Mutations at the interface of a designed minibinder: a worked series

The target is the biotin/lipoyl-containing protein from Rothia kristinae, of which the chain shown may be one domain.

Target sequence: MTDIFTLPDVGEGLTEAEILSWKVAPGHTVESNQVIVEIETAKSVVELPSPFAGTVRRILAEEGQTVEVGAPLIEIAGADAVEDSGDPEAPAGAAEEADGAGPGDRSAPVGAPGRTGHR

Starting binder, a minibinder of 82 residues: SSYYLEYYNYIKAKLMEQGLYPRFKKLMKEYGLRRKMLEVIAEAAEKGGLKEVIEAIIRLVEREMPPEEAEEVKKMLEKVLQ

Backbone model:
């Protein structure tokens, strides 16, 4: 239903980071892997991508706030992959290859002449 | 990753080596310029390299800070070019 993205360990023993710049706001639609915030660690400024697709419900950490690893950053609604991201799985061949225009298709009998048996 | 963050991180690392980054960050934060600095870097990086980026940040702080503090930040940033 909704997912909370928490500050991940982005490397080298990160314990905390400062929120530098949000790239999204409540009501925005986001995709998985879309950059949503820039944070400052002790060493560097890095981008965090969203692990979820959906709509931003609310921002839980404000710009200028220092947050610890594991702290909630943002709530994203509608990240249920079952409903929102229909995954077209039908390879082109699934509906076509099995039905090659060979004999046996009653809706289109071979009114069109066969190539090999005839010329 | 965004190419302009490489400029920011280079500048940050150089200022940290000189013990200047805490003061630099404090001044930029006090005048509300941290997000704006990223925007200025991104814009300048499309047009040039590190020198152009540094000059763009100097123009920002000269515009937004009192002269004494702007000069302090300018001197810090000029050391990054050295």
């Amino acid at each position: 239903m909704t997912d909370i993205f928490t500050l991940p360990d982005v490397g080298e023993g990160l314990t905390e980071a400062e929120i530098l710049s949000w790239k999204v706001a409540p009501g925005h639609t986001v995709e998985s892997n879309q950059v949503i915030v820039e944070i400052e660690t002790a060493k560097s400024v890095v981008e965090l991508p969203s692990p979820f697709a959906g709509t931003v419900r609310r921002i839980l950490a404000e710009e200028g706030q220092t947050v610890e690893v594991g702290a909630p950053l943002i709530e994203i609604a509608g990240a249920d992959a079952v409903e929102d991201s229909g995954d077209p799985e039908a390879p082109a061949g699934a509906a076509e290859e099995a039905d090659g225009a060979g004999p046996g298709d009653r809706s289109a009998p071979v009114g069109a002449p066969g190539r090999t048996g005839h010329r | 990753s965004s190419y302009y963050l490489e400029y920011y991180n280079y500048i940050k690392a150089k200022l940290m080596e000189q013990g200047l980054y805490p003061r630099f960050k404090k001044l930029m934060k006090e005048y509300g310029l941290r997000r704006k600095m990223l925007e200025v870097i991104a814009e300048a990086a499309e047009k040039g390299g590190l020198k152009e980026v540094i000059e763009a940040i100097i123009r920002l702080v000269e515009r937004e800070m009192p002269p004494e503090e702007a000069e302090e930040v300018k001197k810090m940033l000029e050391k990054v070019l050295q």

The structures and binding outcomes below are all computed by models; none has been measured in an experiment.

The first variant is L5P/N9F/Y21R. In the starting design, Leu5 and Asn9 sit on helix 1 of the binder and Tyr21 on helix 2. Leu5 packs against target Val45 and Glu47. Asn9 lies against target Ser44 and hydrogen-bonds to the backbone of Val45, while Tyr21 packs on target Glu40 and hydrogen-bonds to it. The variant is a far poorer predicted binder than the starting design, which stays the current lead. The model can no longer place the binder at the site with confidence, so there are no new contacts to read. One likely contributor is Phe9, whose side chain has no polar group to replace the hydrogen bond made by asparagine, but the three mutations came together and cannot be separated.

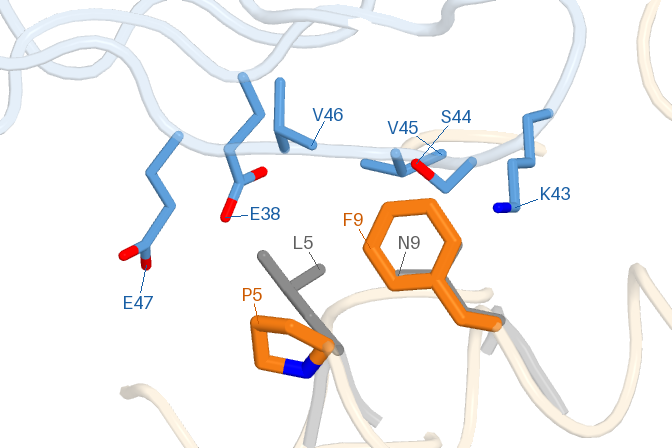
Close-up of L5P and N9F, with the variant laid onto the earlier design's pose: old side chains gray, new ones orange, and target residues, including Val45, Val46 and Glu47, blue. The close-ups each come from a single predicted structure, whose polar contacts are dashed; the text counts only contacts that most of the models share.

Next comes Y8M/K12R/A42R, again built on the starting design. Tyr8, on helix 1, packs on target Val45. Lys12, one helical stretch further along, forms a salt bridge with target Glu40, hydrogen-bonds to the backbone of Thr41 and Ala42, and packs on Lys43 and Ser44. Ala42, on helix 3, has no steady contact with the target. This variant is a better predicted binder and becomes the current lead, so Met8, Arg12 and Arg42 are carried forward. Met8 still packs on Val45. Arg12 keeps the salt bridge and now hydrogen-bonds to the backbone of Lys43 as well as Thr41 and Ala42. Arg42 ends up near target Lys23, a like charge that should not help. Lys29, unchanged, now also packs on target Glu18. The extra hydrogen bonding by Arg12 is a plausible source of the gain, though no variant isolates it.

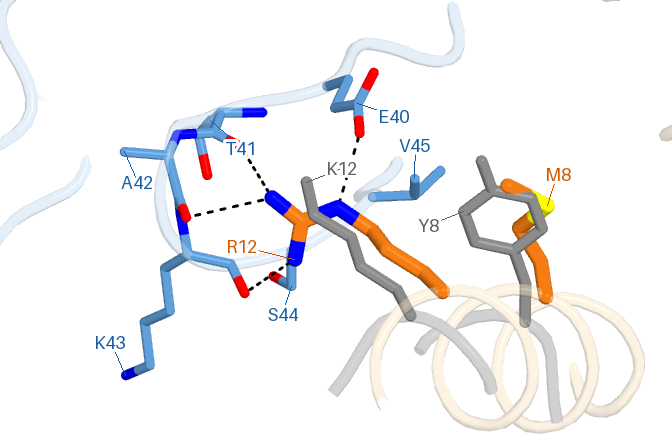
Close-up of Y8M and K12R beside target Glu40, Thr41, Ala42, Lys43, Ser44 and Val45.

L5F/R12K/K29E is tried on the current lead. There, Leu5 packs on target Val46 and Glu47, Arg12 makes the Glu40 salt bridge and the backbone hydrogen bonds just described, and Lys29, on helix 2, packs on target Glu18 and pairs with its charge. The variant is predicted to bind far more weakly, and the lead stays as it was. No dependable pose remains. Glu29 would put a negative charge where a positive one faced Glu18, so repulsion probably contributes.

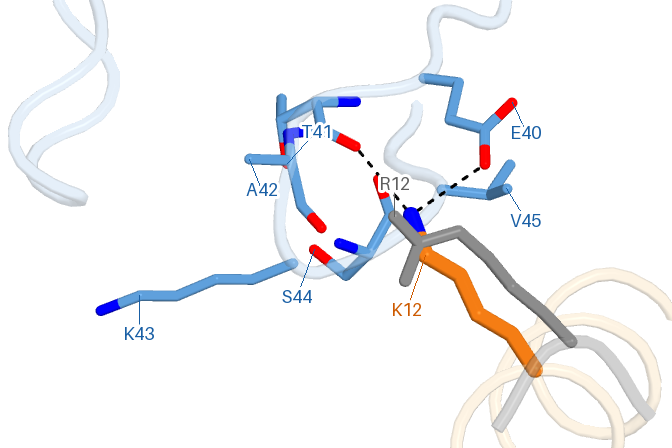
Close-up of R12K, with target Glu40 and the stretch from Thr41 to Val45.

The next variant, L5Y/M8F/R34K, touches two helices. Leu5 packs on target Val46 and Glu47, and Met8 on Val45. Arg34, on helix 3, forms salt bridges with target Glu18 and Glu40 and packs on Leu20. Against the current lead this is a far poorer predicted binder, and the lead is kept. Again the model gives no interface it trusts. An aromatic residue at position 8 was present in the starting design, and Lys34 keeps the positive charge, so the larger, more polar Tyr5 is perhaps the likelier problem, but that remains a guess.

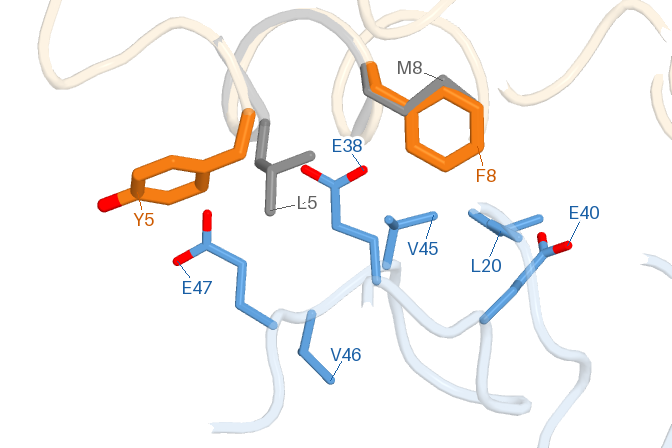
Close-up of L5Y and M8F, with the variant laid onto the earlier design's pose, near target Val45, Val46 and Glu47.

Now consider R12D/R35Y/L38I. Arg12 holds target Glu40 and the neighboring backbone. On helix 3, Arg35 packs on target Ser21 and Glu63, hydrogen-bonds to the backbone of Trp22 and forms a salt bridge with Glu63, while Leu38 packs on target Leu20 and Glu38. The prediction is much weaker binding, and the lead does not change. The binder's placement is lost to confidence. Asp12 would set a negative charge against the negative Glu40, which likely hurts, whatever the other two mutations add.

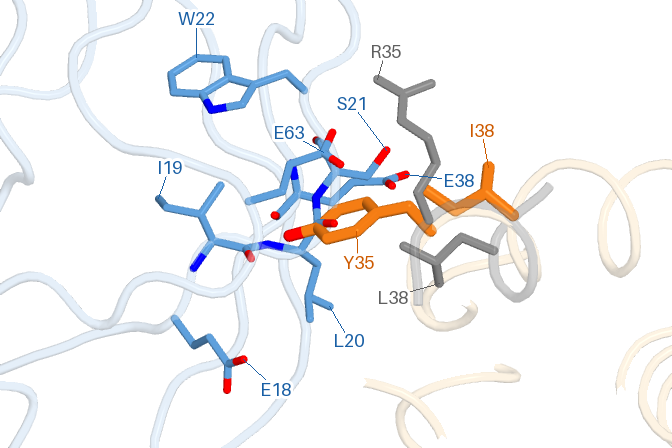
Close-up of R35Y and L38I, with the variant laid onto the earlier design's pose, near target Leu20, Trp22, Glu38 and Glu63.

L5P/R12K/R35N revisits three positions. Leu5 packs on target Val46 and Glu47, Arg12 grips Glu40 and the backbone from Thr41 to Lys43, and Arg35 engages Ser21, Trp22 and Glu63. Far weaker binding is predicted, so the current lead stands. No reliable contacts are left to compare. Lys12 was already present in the starting design, which had a clear interface, so it is unlikely to account for the collapse alone. Asn35, being uncharged, cannot form the salt bridge with Glu63, which may be part of the cause.

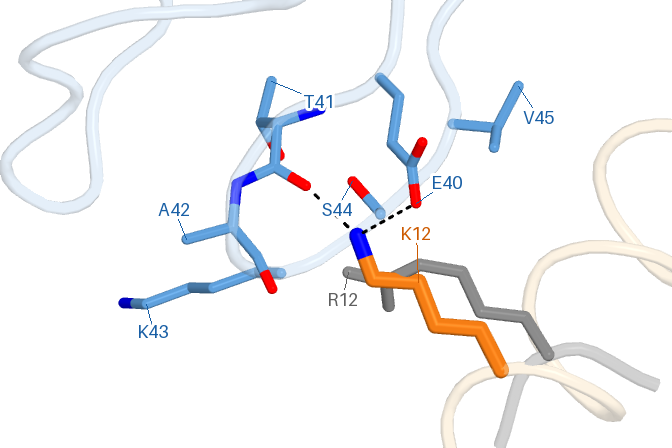
Close-up of R12K beside target Glu40, Lys43 and Ser44.

In Y4I/R12A/L38I, the new position is Tyr4, near the start of helix 1, which hydrogen-bonds to target Lys23 and Glu38 and packs on Glu38. Arg12 makes its salt bridge and backbone hydrogen bonds, and Leu38 packs on target Leu20 and Glu38. As a predicted binder, the variant is far poorer than the lead, which is retained. The model settles on no clear arrangement. Ala12 is small and uncharged, so it cannot replace arginine's pairing with Glu40, a probable but unisolated part of the loss.

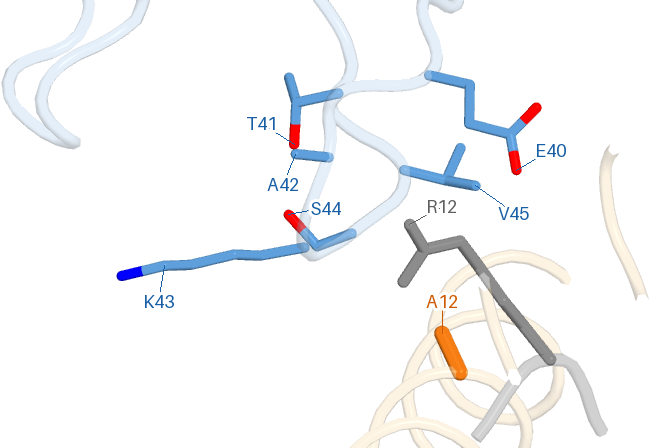
Close-up of R12A beside target Glu40, Thr41, Ala42 and Lys43.

S2T/R12S/R34K begins in the loop before helix 1, where Ser2 packs on target Glu47 and hydrogen-bonds to it. Arg12 holds Glu40 and the backbone beside it, and Arg34 bridges Glu18 and Glu40 while packing on Leu20. The outcome is again a far poorer predicted binder, and the lead remains. Its interface cannot be read with any confidence. Ser12 is much shorter than arginine and has no charge, so losing the pairing with Glu40 is a reasonable suspect. The changes at 2 and 34 are milder in size and charge.

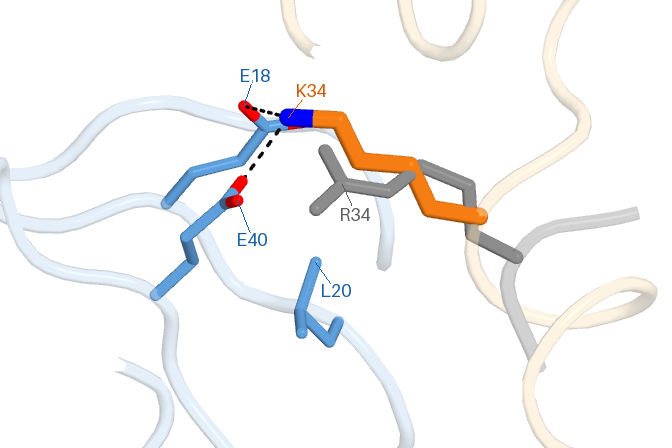
Close-up of R34K beside target Glu18, Leu20 and Glu40.

S2T/R12M/R35A shares two of those positions. Ser2 touches target Glu47, Arg12 makes the salt bridge with Glu40 and the hydrogen bonds to the backbone of Thr41, Ala42 and Lys43, and Arg35 packs on Ser21 and Glu63, hydrogen-bonds to the backbone of Trp22 and pairs with Glu63. This one is a poorer predicted binder than the current lead, which is not replaced. Here, though, the contacts can be compared. Thr2 keeps both the packing and the hydrogen bond to Glu47. Met12 packs on Glu40, Lys43 and Ser44, but the salt bridge and backbone hydrogen bonds are gone. Ala35 keeps only the packing on Ser21. The loss of charge and polar contacts at 12 and 35 probably explains the weaker prediction, although their shares are unknown.

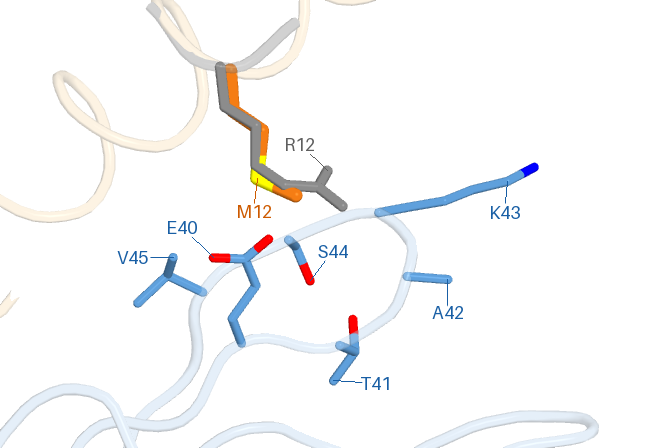
Close-up of R12M beside target Glu40, Lys43 and Ser44.

R12N/R34I/R35Y replaces three arginines at once. Arg12 pairs with target Glu40, Arg34 with Glu18 and Glu40, and Arg35 with Glu63, alongside the other contacts already given. The variant is predicted to bind far more weakly, leaving the lead in place. No interface is resolved. Without the positive charges at 12 and 35, the acidic target residues Glu40 and Glu63 lose partners, which fits the result without proving the cause.

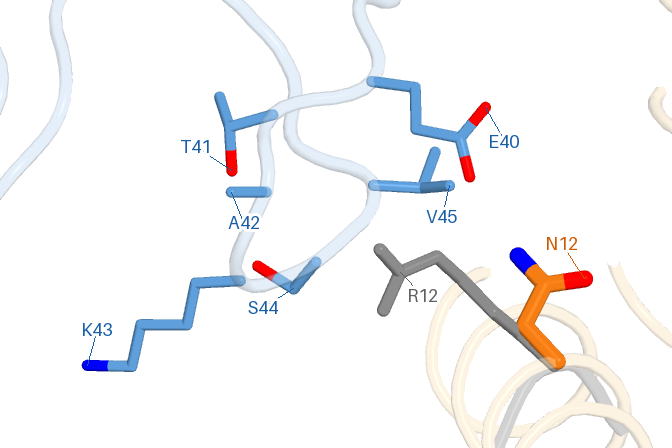
Close-up of R12N, with the variant laid onto the earlier design's pose, near target Glu40, Thr41, Ala42 and Lys43.

N9E/Y21F/K29M returns to helices 1 and 2. Asn9 packs on target Ser44 and Val45 and hydrogen-bonds to the backbone of Val45. Tyr21 packs on and hydrogen-bonds to Glu40, and Lys29 packs on Glu18 and forms a salt bridge with it. Much weaker binding is predicted, and the lead is unchanged. The pose is too uncertain to interpret. Phe21 keeps the aromatic ring but lacks the hydroxyl, so it cannot hydrogen-bond to Glu40 through its side chain. That may matter here, as may either of the other mutations.

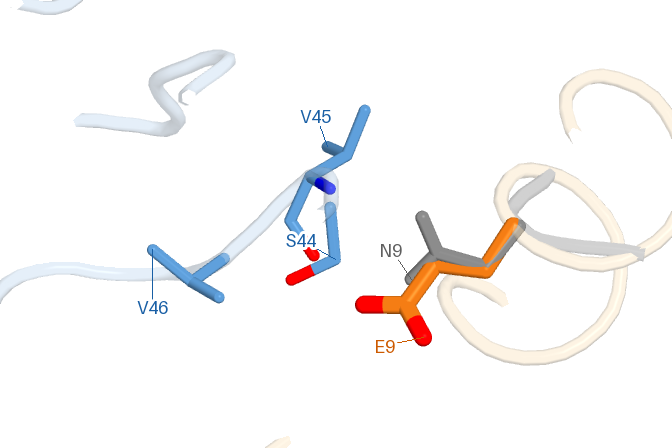
Close-up of N9E, with the variant laid onto the earlier design's pose, near target Ser44, Val45 and Val46.

Three neighbors on helix 1 change in Y4K/L5N/R12Y. Tyr4 hydrogen-bonds to target Lys23 and Glu38 and packs on Glu38, Leu5 packs on Val46 and Glu47, and Arg12 holds Glu40 and the nearby backbone. The variant proves a far poorer predicted binder, and the lead carries on. No trustworthy docking emerges. Asn5 puts a polar group where a nonpolar side chain met Val46, a likely but unproven handicap.

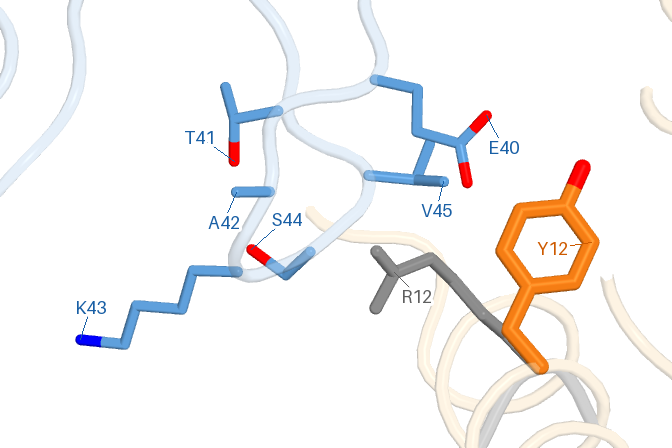
Close-up of R12Y, with the variant laid onto the earlier design's pose, near target Glu40, Lys43 and Ser44.

K25I/R35I/L38V turns to helices 2 and 3. Lys25, on helix 2, forms salt bridges with target Glu18 and Glu40. Arg35 engages Ser21, Trp22 and Glu63, and Leu38 packs on Leu20 and Glu38. Far weaker binding is the prediction, and the current lead is kept. The contacts cannot be traced. Isoleucine at 25 and 35 removes two positive charges that face acidic target residues, probably a real cost, while the effect of the smaller Val38 stays hidden.

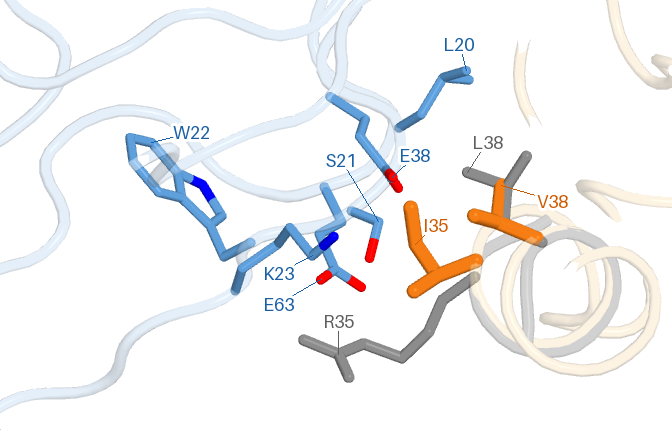
Close-up of R35I and L38V, with the variant laid onto the earlier design's pose, near target Leu20, Trp22, Glu38 and Glu63.

Y4W/Y21N/R34L takes one residue from each helix. Tyr4 contacts target Lys23 and Glu38, Tyr21 packs on and hydrogen-bonds to Glu40, and Arg34 bridges Glu18 and Glu40 while packing on Leu20. This is a far poorer predicted binder, so the lead is retained. Its placement is unclear. Asn21 is smaller than tyrosine and has no aromatic ring, so the contact with Glu40 may well suffer, but the blame cannot be assigned.

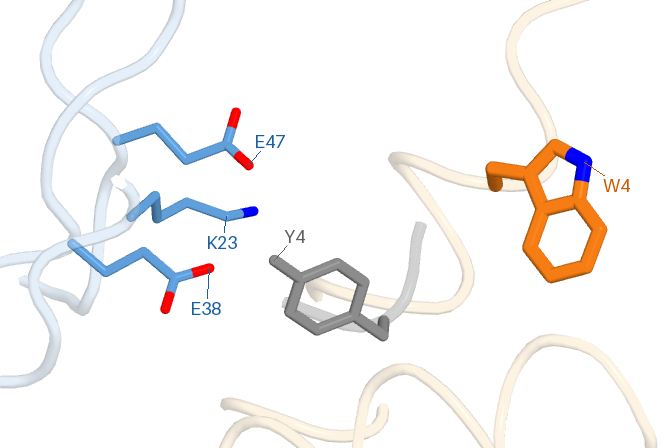
Close-up of Y4W, with the variant laid onto the earlier design's pose, near target Lys23, Glu38 and Glu47.

S2R/Y21N/K25N follows. Ser2 packs on and hydrogen-bonds to target Glu47, Tyr21 does the same with Glu40, and Lys25 forms salt bridges with Glu18 and Glu40. The variant is predicted to bind much more weakly than the lead, which stays. Nothing dependable can be said of its new contacts. By charge alone, Arg2 should suit Glu47, so the neutral Asn25, which cannot pair with the two glutamates, is a more natural suspect.

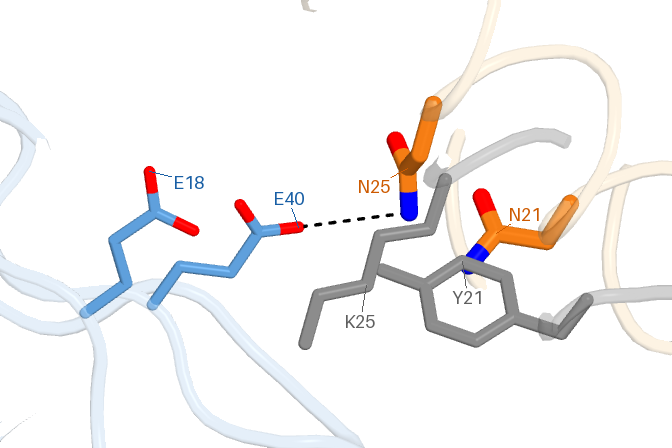
Close-up of Y21N and K25N beside target Glu18 and Glu40.

In K29N/R34Y/R35Y, Lys29 packs on and pairs with target Glu18, Arg34 pairs with Glu18 and Glu40 and packs on Leu20, and Arg35 contacts Ser21, Trp22 and Glu63. Once more the variant is a far poorer predicted binder, and the lead holds. The model finds no firm pose. Neither Asn29 nor Tyr35 carries the positive charge that faced Glu18 or Glu63, which probably contributes.

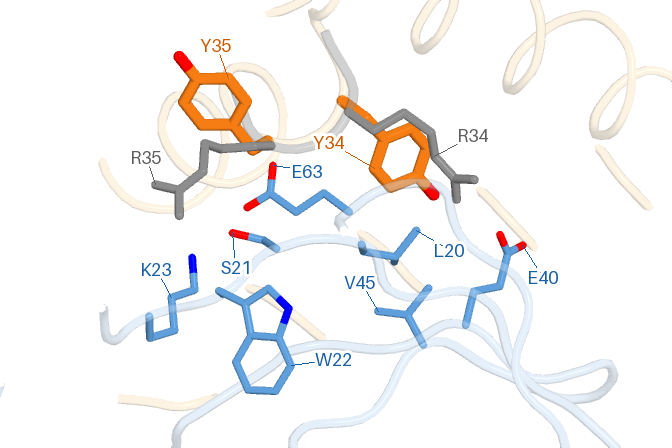
Close-up of R34Y and R35Y near target Leu20, Trp22, Glu40 and Glu63.

A13E/E30K/R34M is also built on the current lead. Ala13, on helix 1, and Glu30, on helix 2, have no steady contact with the target. Arg34 forms salt bridges with Glu18 and Glu40 and packs on Leu20. This variant is a better predicted binder and becomes the lead, carrying Glu13, Lys30 and Met34 forward. Glu13 and Lys30 still make no steady contact. Met34 loses both salt bridges but keeps the packing on Leu20, which suits its nonpolar side chain. The contacts do not fully explain the gain, and the mutations away from the interface may share in it.

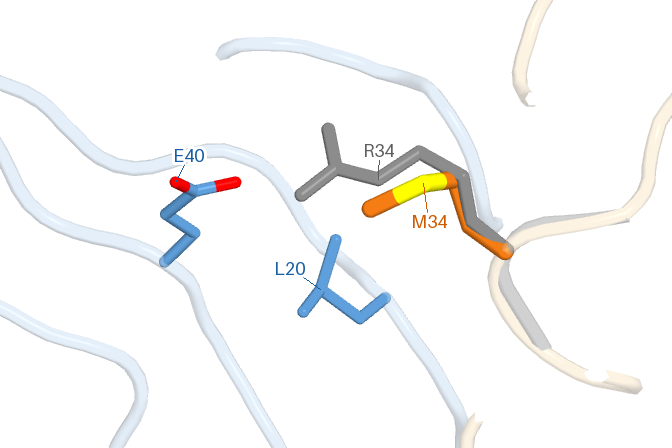
Close-up of R34M, with the old binder laid onto the new pose, beside target Leu20 and Glu40.

That variant is the best design of the series, and a far better predicted binder than the starting design. It differs from the start by Y8M/K12R/A13E/E30K/R34M/A42R.

Final binder: SSYYLEYMNYIREKLMEQGLYPRFKKLMKKYGLMRKMLEVIREAAEKGGLKEVIEAIIRLVEREMPPEEAEEVKKMLEKVLQ

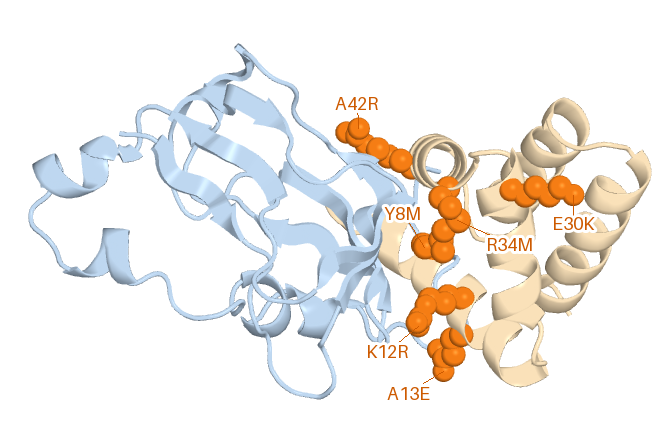
The whole final complex, with the target pale blue, the binder pale orange, and the side chains that differ from the start as orange spheres.

What does this target want from a binder? The predictions favor positive side chains facing its acidic residues: Arg12 at Glu40, Lys25 at Glu18 and Glu40, Lys29 at Glu18, and Arg35 at Glu63. Arginine looks especially suitable at 12 and 35, where it also hydrogen-bonds to the target backbone. Lysine at 12 worked in the starting design, so it is not ruled out. Polar side chains suit Asn9, at the backbone of Val45, and Tyr21, at Glu40. Tyr4 combines packing with hydrogen bonds to Lys23 and Glu38. Ser2 is a smaller contributor at Glu47, and threonine can keep its contacts.

Nonpolar side chains belong at Leu5, Met8 and Leu38, which meet Val46, Val45 and Leu20. Position 34 is the useful exception to the rule about charge: methionine there, packing on Leu20, accompanies a gain even though two salt bridges disappear. Other residues already cover Glu18 and Glu40, which may be why the loss is tolerated. Leucine, isoleucine, lysine and tyrosine at 34 were seen only in variants that failed in prediction with other mutations, so they are not fairly tested.

The predictions advise against negative charge at 12 or 29, loss of positive charge at 12, 25, 29 or 35, and replacement of Leu5. Each of these warnings rests on combined mutations, so each is a tendency rather than a proven rule. Arg42 sits near the like-charged Lys23 and is worth testing alone, as are Glu13 and Lys30, whose contribution the contacts leave open.